Antibody design against antibiotic biosynthesis monooxygenase from Bacteroidota

Target sequence: MDIFVKTITENMENKYLLHGRLTAKPGHKEVLADILIQASQLVSTAKGCKLYTVSHDKDDANSVYVTEIWENKDDHDNSLKVEGVRELIMKAMPILDGQPTKGQELEILGGTGI

Starting Fv, with heavy chain (HC) and light chain (LC) each numbered sequentially: VH: QVQLVQSGAELKKPGSSVKVSCKASGYTFTDYYMNWVKQAPGQGLEWIGRILPYDGDTHYNQDFKDKATLTVDKSTNTAYMELSSLRSEDTAVYYCARSSLGALADWGQGTLVTVSS VL: DIQMTQSPSTLSASVGDRVTITCKASENVKNLLSWYQQKPGKAPKLLIYGANRLQTGVPSRFSGSGSGTDFTLTISSLQPDDFATYYCGQDLSVPRTFGQGTKVEVK

Co-folded model of the target and the binder:
């Protein structure tokens, strides 16, 4: 029993969730969203990517939200090496309004669809 | 404005090797994968591999792992592909191509390598 | 490896025709699909990337559609400059792979 429970616990490493907001300069929300959607498609090739969504709040004129789920943080960090991702980051930087807001880094404790 | 200029045609004997160059201009060389593609006479396109000049990160098609070696010279913005132990089936046009946004956006003019006894 | 199959292998058409070329992937490639044009003695030229995104400098008569495993290149009104061989290529996984090509020739 003890070994069985310990093995299950060790094999259920918490997945990594990142939720962030990126604010575009006025008039650039659709361009920013398109850049992030392109990034989501390229990142889908990355090891450990489980979810990458690009969303907006219809009451927020200039912000785009990204929710990502990864097998672990290292897989997320390595995703910056995916072909084309760095290029898209460089395209987004000049259209951001100020510094990006720090996103939430969360460990997933469980749930459905993950 | 992106330009990829390849070295000239090569006539080689079986068993020898060849090194094809691809000089890049009009973009930041270190930031984009350089790919190599084979096209045998009358045939389609076959991906050989790619190299990121920034850190030398390299990926090969398994069919070319023991045939091709990809390198770069960052000081001259030049990519190289060396083909070893040449055989007649290595006769082809070889292209360099720069990745952009996940696709092969810019291509060199091609280098014909002919292997005959 | 992901295999790419184009249809048809050869297509005869006249200037002004609507031309449709299809590409089927053996596995889901999402939208990571490119279309290339190649004329004899020339390097391939990128037309479409990300399934439906037009490369800079490519005429708007070219369009791409599809996702997953089934993709289409459309030329809305064929021009004399468009007689060439067309290739699809998947950009999802290593090794990058291409369709066998579709030759568009004068009817």
């Amino acid at each position: 029993m003890d070994i069985f429970v310990k093995t299950i616990t060790e094999n259920m490493e918490n997945k990594y969730l990142l939720h962030g907001r990126l604010t575009a300069k006025p008039g650039h929300k659709e361009v920013l969203a398109d850049i992030l959607i392109q990034a989501s498609q390229l990142v889908s090739t990355a090891k450990g990517c489980k979810l990458y969504t690009v969303s907006h709040d219809k009451d927020d004129a200039n912000s785009v939200y990204v929710t990502e789920i990864w097998e672990n943080k290292d897989d997320h960090d390595n995703s910056l090496k995916v072909e084309g991702v760095r290029e898209l980051i460089m395209k987004a930087m000049p259209i951001l309004d100020g510094q990006p807001t720090k996103g939430q880094e969360l460990e997933i404790l469980g749930g459905t669809g993950i | 404005q992106v330009q990829l200029v390849q070295s000239g045609a090569e006539l080689k004997k079986p068993g020898s090797s060849v090194k094809v160059s691809c000089k890049a201009s009009g973009y930041t060389f270190t930031d984009y994968y350089m790919n190599w593609v084979k096209q045998a006479p009358g045939q389609g396109l076959e991906w050989i591999g790619r190299i990121l000049p920034y850190d030398g990160d390299t990926h090969y098609n398994q069919d070319f792992k023991d045939k091709a070696t990809l390198t770069v010279d960052k000081s001259t913005n030049t990519a190289y592909m060396e083909l070893s132990s040449l055989r007649s089936e290595d006769t082809a046009v070889y292209y360099c191509a720069r990745s952009s946004l996940g696709a092969l956006a810019d291509w060199g003019q091609g280098t014909l390598v002919t292997v005959s006894s | 490896d992901i295999q790419m199959t184009q249809s048809p292998s050869t297509l005869s058409a006249s200037v002004g025709d609507r031309v449709t070329i299809t590409c089927k992937a053996s596995e889901n490639v999402k939208n990571l699909l490119s279309w290339y044009q190649q004329k004899p003695g020339k390097a391939p030229k990128l037309l479409i990337y990300g399934a439906n995104r037009l490369q800079t400098g490519v005429p708007s008569r070219f369009s791409g559609s599809g996702s997953g495993t089934d993709f289409t290149l459309t030329i809305s009104s064929l021009q004399p400059d468009d007689f060439a061989t067309y290739y699809c290529g998947q950009d999802l996984s290593v090794p990058r792979t291409f369709g066998q090509g579709t030759k568009v020739e004068v009817k």

Nothing here is measured; all structures and binding effects are computational predictions.

1. Combining HC Y32G, S99A, S100E and L101N greatly weakens predicted binding, and no reliable pose emerges. In the starting baseline, HC Ser99 hydrogen-bonds to target Glu83, while HC Tyr32, Ser100 and Leu101 all engage target Glu87. Stripping these side chains and placing an acid beside Glu87 could each contribute.

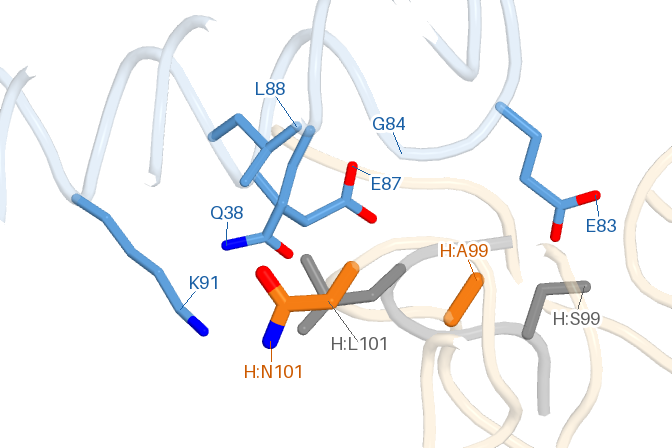
HC L101N and S99A near target Glu83, Glu87 and Leu88, with old side chains gray, new ones orange and target residues blue. In every panel, a dashed line is a polar contact in that particular model; some don't hold up in repeat predictions, and the text doesn't count them.

2. For HC R50M and L52D, the model gives improved binding. In CDR-H2, Met50 trades a salt bridge with target Glu83 for packing, and Asp52 bridges target Lys81 and Arg86, where leucine made no steady contact. HC Thr30, Tyr33 and Asp55 also gain bonds to this basic pair. Charge matching is a plausible explanation, and both mutations enter the baseline.

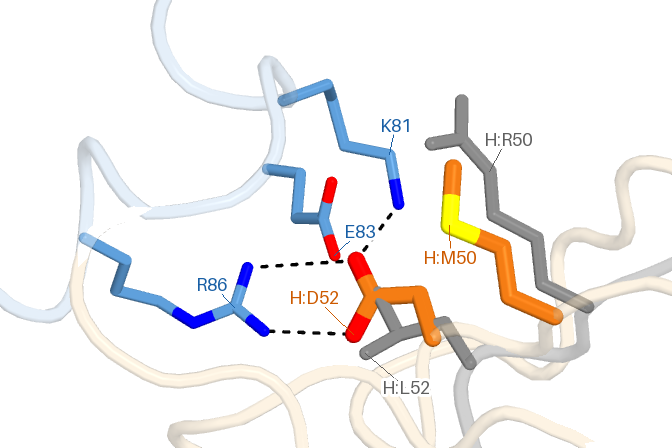
HC L52D and R50M with target Lys81, Glu83 and Arg86.

3. Checked computationally, HC D52E looks like a downgrade and is dropped. Glutamate keeps the salt bridge to target Lys81 but loses the one to Arg86, and HC Thr30 loses its backbone bond to that arginine. The charge is unchanged, so the extra methylene probably misplaces the carboxylate.

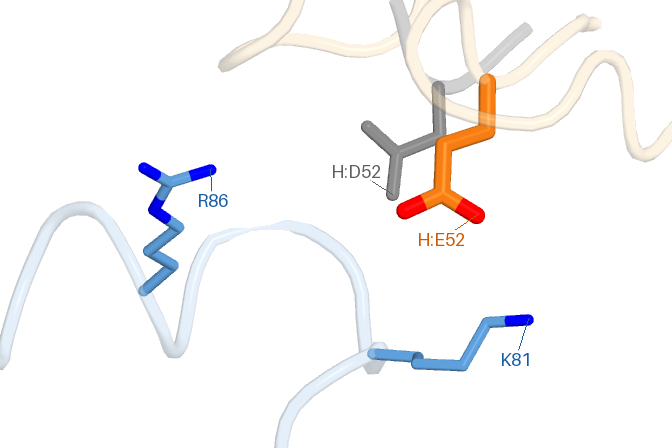
HC D52E with target Lys81 and Arg86.

4. Put simply, LC L92Y is predicted to make the antibody stick more tightly. This CDR-L3 position packs against target Thr45 before and after, while LC Lys30 stops packing against target Ser44. The ring may offer a better surface, but the contacts do not explain the gain. Tyr92 joins the baseline.

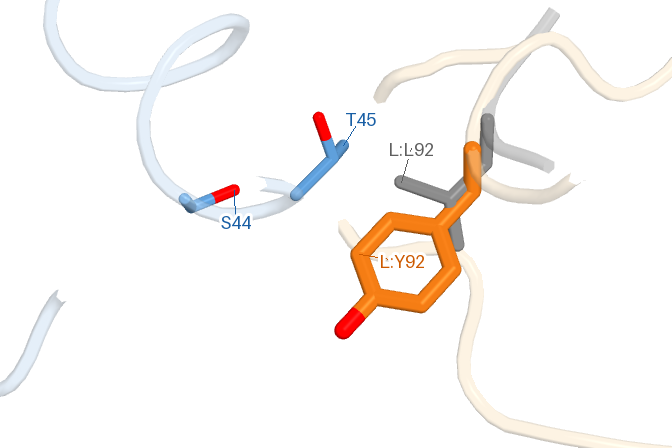
LC L92Y with target Ser44 and Thr45.

5. Following HC D52T with LC N31K, R53Y and Y92M, predicted binding falls sharply, leaving no trustworthy pose. The set removes the charges that pair HC Asp52 with target Lys81 and Arg86, and LC Arg53 with target Asp34. It also alters the residues lying against target Gln41 and Thr45, so blame cannot be assigned.

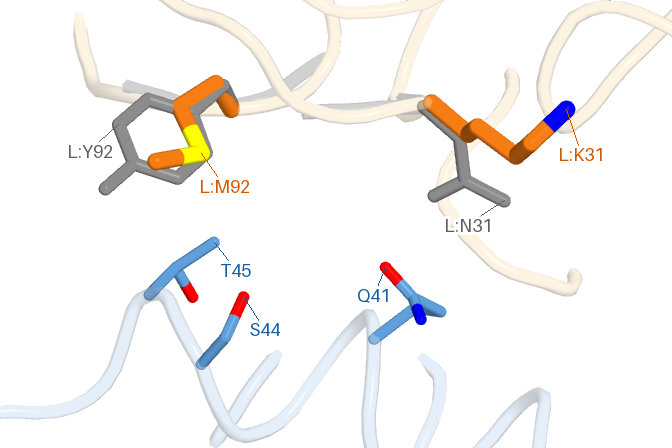
LC Y92M and N31K, laid onto the baseline pose, with target Gln41, Ser44 and Thr45.

6. The LC K30I mutant shows greatly diminished binding in the model, which cannot place it with confidence. Baseline Lys30, in CDR-L1, only grazes target Ser44, so the contacts do not account for so large an effect. Isoleucine branches next to the backbone and may fit this loop poorly.

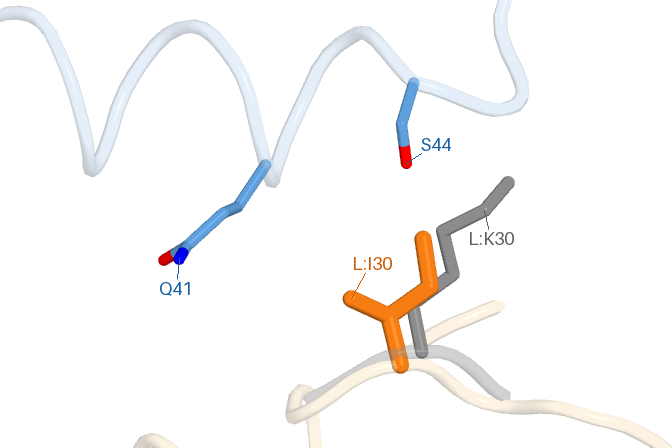
LC K30I with target Gln41 and Ser44.

7. Combining HC S99I and S100T with LC N31L and R96Q is predicted to weaken binding severely, and the pose becomes uncertain. Target Glu83 stands to lose both its hydrogen bond from HC Ser99 and its salt bridge with LC Arg96. Leaving that carboxylate short of partners is one likely cost.

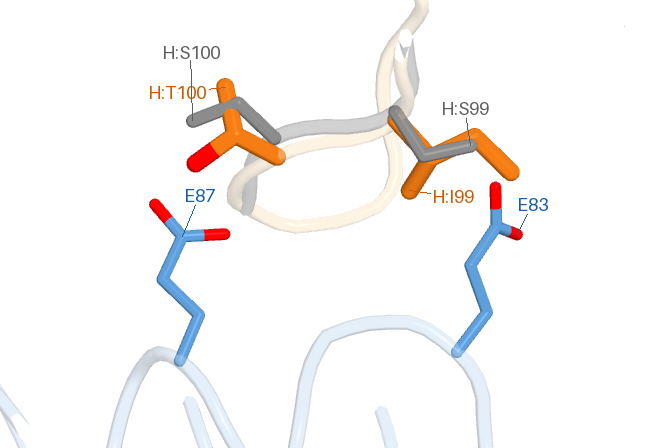
HC S99I and S100T, laid onto the baseline pose, with target Glu83 and Glu87.

8. For LC L32H and R96L, the model returns badly impaired binding and no dependable pose. A polar ring replaces the leucine resting on target Gln41, and a hydrocarbon replaces the arginine paired with target Glu83. Suspicion again falls on the lost charge, although neither mutation is tested alone.

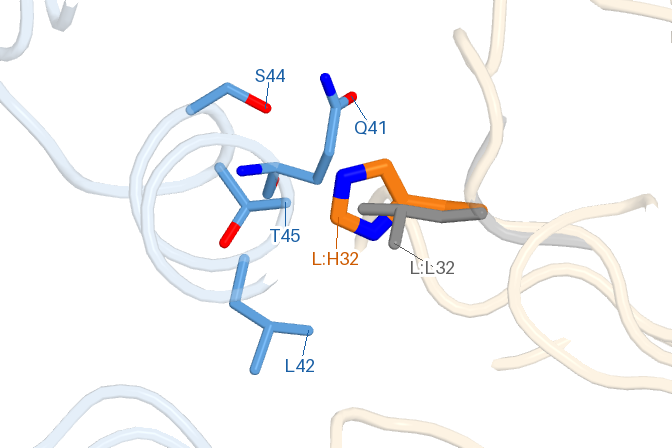
LC L32H, laid onto the baseline pose, with target Gln41, Leu42, Ser44 and Thr45.

9. In computation, HC D52L and D57I with LC N31L and R53K look like a major downgrade, with no settled pose. Both HC aspartates form salt bridges with target Lys81 in the baseline, and hydrophobic replacements cannot. That loss probably matters, but the LC changes beside target Gln41 and Asp34 may add to it.

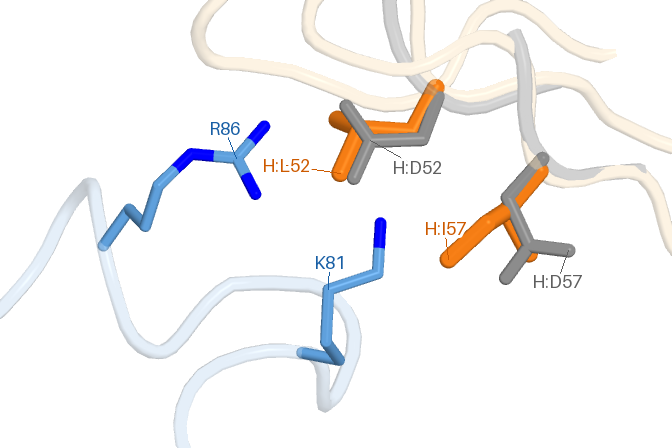
HC D52L and D57I, laid onto the baseline pose, with target Lys81 and Arg86.

10. Together, HC D31E and S100N are expected to make the antibody stick far less tightly, and its placement is unresolved. HC Asp31 only brushes target Arg86 and Met90, while HC Ser100 hydrogen-bonds to target Glu87. Both replacements are polar but larger, so crowding is possible; the contacts give no firm answer.

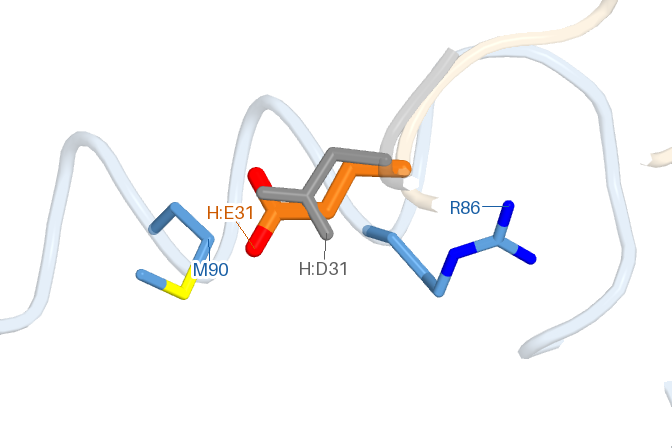
HC D31E, laid onto the baseline pose, with target Arg86 and Met90.

11. Following HC Y54L and LC Y92H, predicted binding is enhanced. HC Leu54 packs against target Arg86, which tyrosine hardly reached, perhaps because leucine fits along the arginine's aliphatic stem. LC His92 keeps a ring on target Thr45, and LC Lys30 regains its packing on target Ser44. Both mutations pass into the baseline, with the credit undivided.

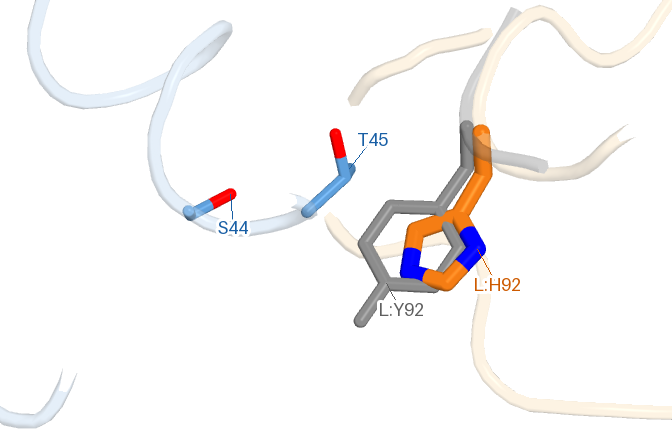
LC Y92H with target Ser44 and Thr45.

12. The HC L54F, S99D, S100W and L101W mutant has much diminished predicted binding and lacks a credible pose. Asp99 would set a negative charge against target Glu83, where serine donates a hydrogen bond. Adjacent tryptophans may also crowd CDR-H3 near target Glu87 and Leu88, and Phe54 replaces the leucine lying on target Arg86.

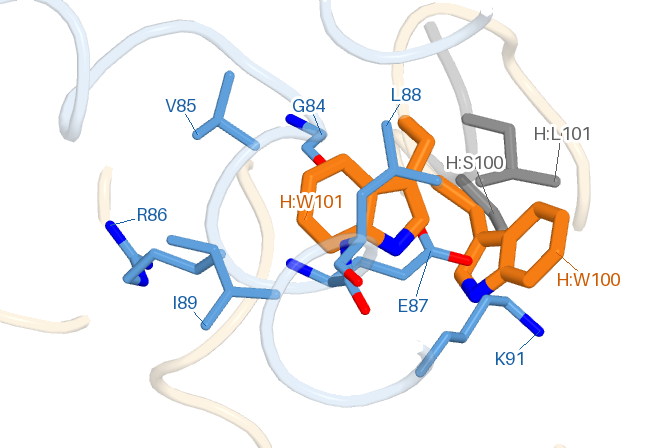
HC L101W and S100W, laid onto the baseline pose, with target Glu87, Leu88 and Lys91.

13. Pairing HC Y32R with LC K30Y greatly weakens modelled binding, and no clear pose remains. The original side chains pack against target Glu87 and Ser44, respectively. Arginine might seem suited to a glutamate, but target Arg86 is close by and could repel it. The LC change could equally be responsible.

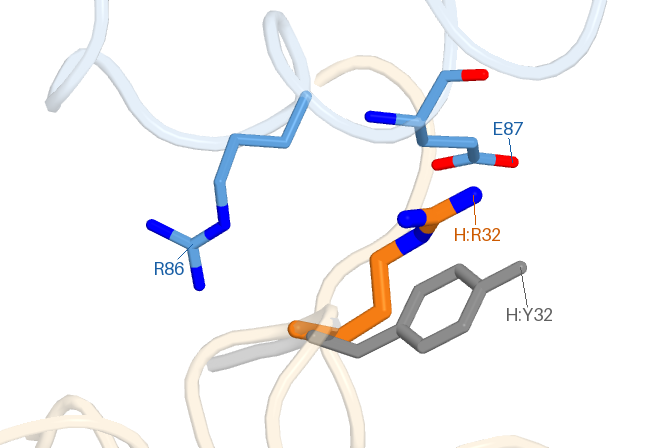
HC Y32R, laid onto the baseline pose, with target Arg86 and Glu87.

14. For HC L101Y and A105G with LC N31R and V94K, the model gives improved binding, and all four enter the baseline. LC Lys94 adds a salt bridge to target Glu83, where valine had no steady contact. HC Tyr101 keeps the backbone bond to target Glu87 and the packing on Leu88 and Lys91, and now reaches Gln38. HC Tyr32 and Asn35 gain hydrogen bonds to target Lys91 and Glu83, respectively, while HC Ser100 loses its bond to target Glu87. LC Arg31 retains only slight contact with target Gln41, and HC Gly105 makes no steady contact, so the new lysine and tyrosine are the likeliest contributors.

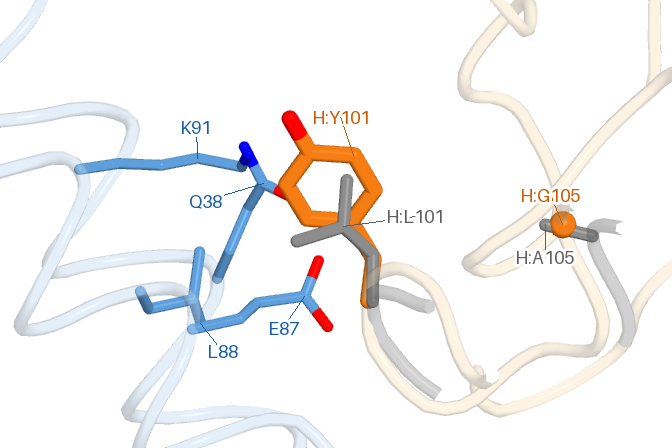
HC L101Y and A105G with target Gln38, Glu87, Leu88 and Lys91.

15. Checked computationally, LC K30L and R96K look like a wash, so the baseline stands. LC Lys96 preserves the salt bridge to target Glu83, suggesting that either base can serve. LC Leu30 exchanges a hydrogen bond to the backbone of target Ser44 for packing on target Gln41. Lysine is therefore not indispensable here, and isoleucine's earlier result may reflect its shape.

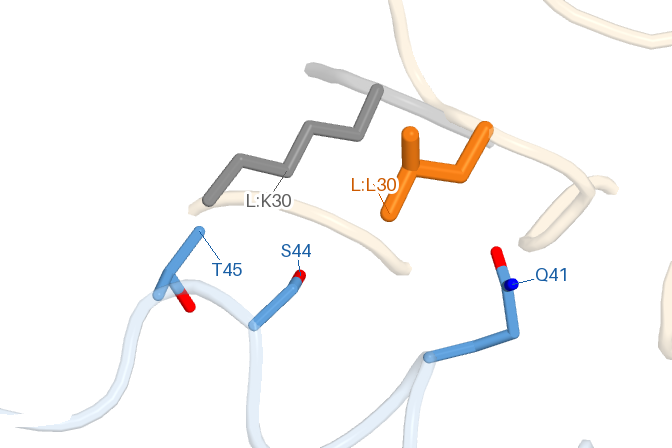
LC K30L with target Gln41, Ser44 and Thr45.

16. Put simply, HC N35K and D52Q are predicted to make the antibody stick much less tightly. HC Lys35 turns a hydrogen bond with target Glu83 into a salt bridge, but neutral HC Gln52 loses both bridges to target Lys81 and Arg86. HC Thr30 and Leu54 also let go of that arginine, although HC Asp31 picks it up. The new salt bridges apparently do not compensate.

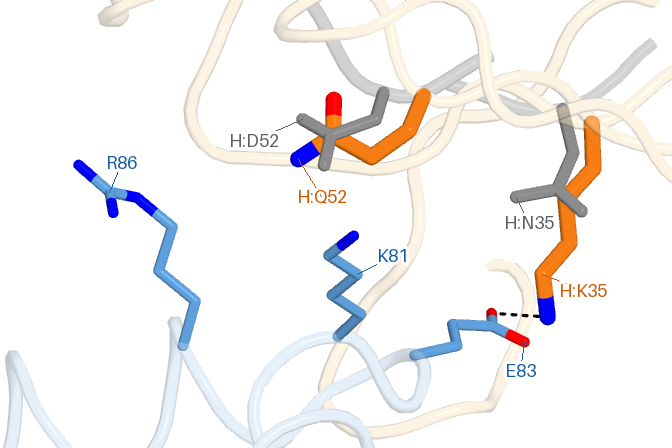
HC N35K and D52Q with target Lys81, Glu83 and Arg86.

17. Following HC Y32N, D55W and D57Y with LC R53N, predicted binding is greatly reduced. Target Lys81 loses all three salt bridges, including that from unchanged HC Asp52, and LC Asn53 no longer engages target Asp34 or Gln38. HC Asn32 hydrogen-bonds to target Glu87 instead of Lys91. The lost charge pairs probably dominate.

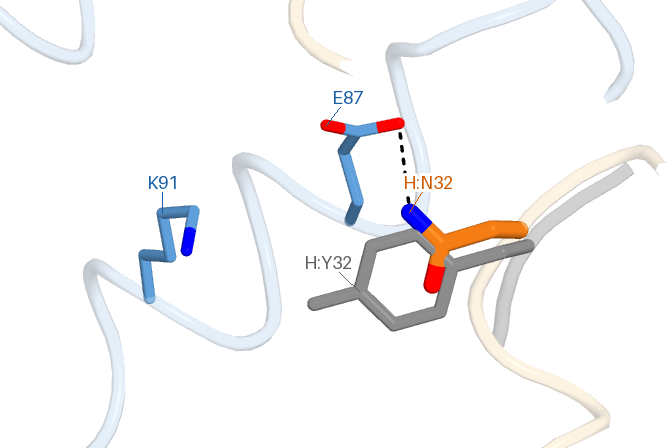
HC Y32N with target Glu87 and Lys91.

18. The HC Y33R and L104V mutant shows diminished predicted binding and is not kept. HC Arg33 retains the tyrosine's packing on target Glu83 and its bond to the backbone of target Lys81, but brings positive charge close to target Arg86. HC Asp52 loses its bridge to target Lys81, and HC Val104 loses a marginal contact with target Glu83. Repulsion is a plausible cause.

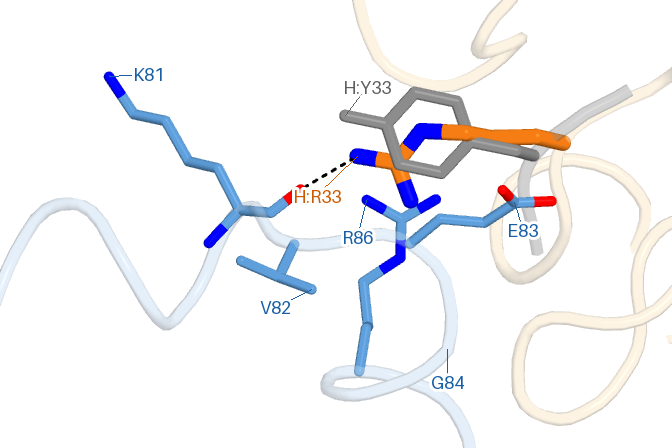
HC Y33R with target Lys81, Glu83 and Arg86.

Design 14 is the best overall, with a confidently modelled interface and far better predicted binding than the start. It carries HC R50M, L52D, Y54L, L101Y and A105G, and LC N31R, L92H and V94K.

Final sequence: VH: QVQLVQSGAELKKPGSSVKVSCKASGYTFTDYYMNWVKQAPGQGLEWIGMIDPLDGDTHYNQDFKDKATLTVDKSTNTAYMELSSLRSEDTAVYYCARSSYGALGDWGQGTLVTVSS VL: DIQMTQSPSTLSASVGDRVTITCKASENVKRLLSWYQQKPGKAPKLLIYGANRLQTGVPSRFSGSGSGTDFTLTISSLQPDDFATYYCGQDHSKPRTFGQGTKVEVK

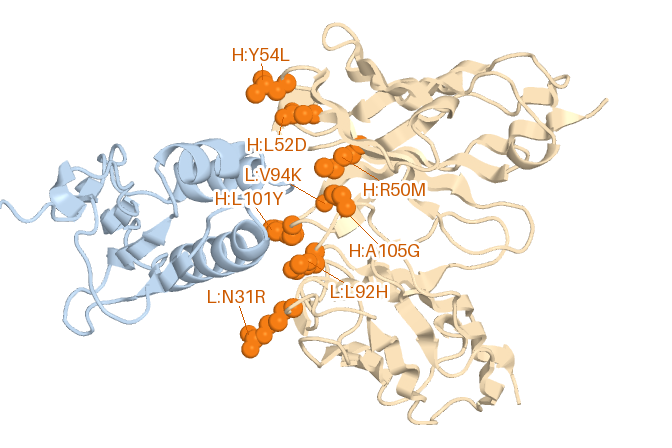
The final complex, with the target pale blue, the antibody pale orange and side chains that differ from the start as orange spheres.

The predictions favor matching two neighboring, oppositely charged parts of the target. Target Lys81 and Arg86 suit an acidic CDR-H2: aspartate at HC 52 reaches both, aspartates at HC 55 and 57 add bridges to the lysine, and leucine at HC 54 packs on the arginine. Target Glu83 suits bases at LC 94 and 96, supported by hydrogen bonds from HC Asn35 and Ser99 and packing from HC Tyr33 and Met50.

Around this core, the favored design has tyrosines at HC 32 and 101 against the target helix bearing Glu87, Leu88 and Lys91. On the other target helix, LC Arg53 pairs with Asp34, LC Leu32 rests on Gln41, and a ring at LC 92 covers Thr45.

The predictions argue against lengthening HC Asp52 or placing isoleucine at LC 30. Less certainly, because those mutations come in groups, they also disfavor neutralizing the CDR-H2 aspartates, LC Arg53 or LC Arg96, enlarging HC Ser99 or Ser100, and adding positive charge near target Arg86.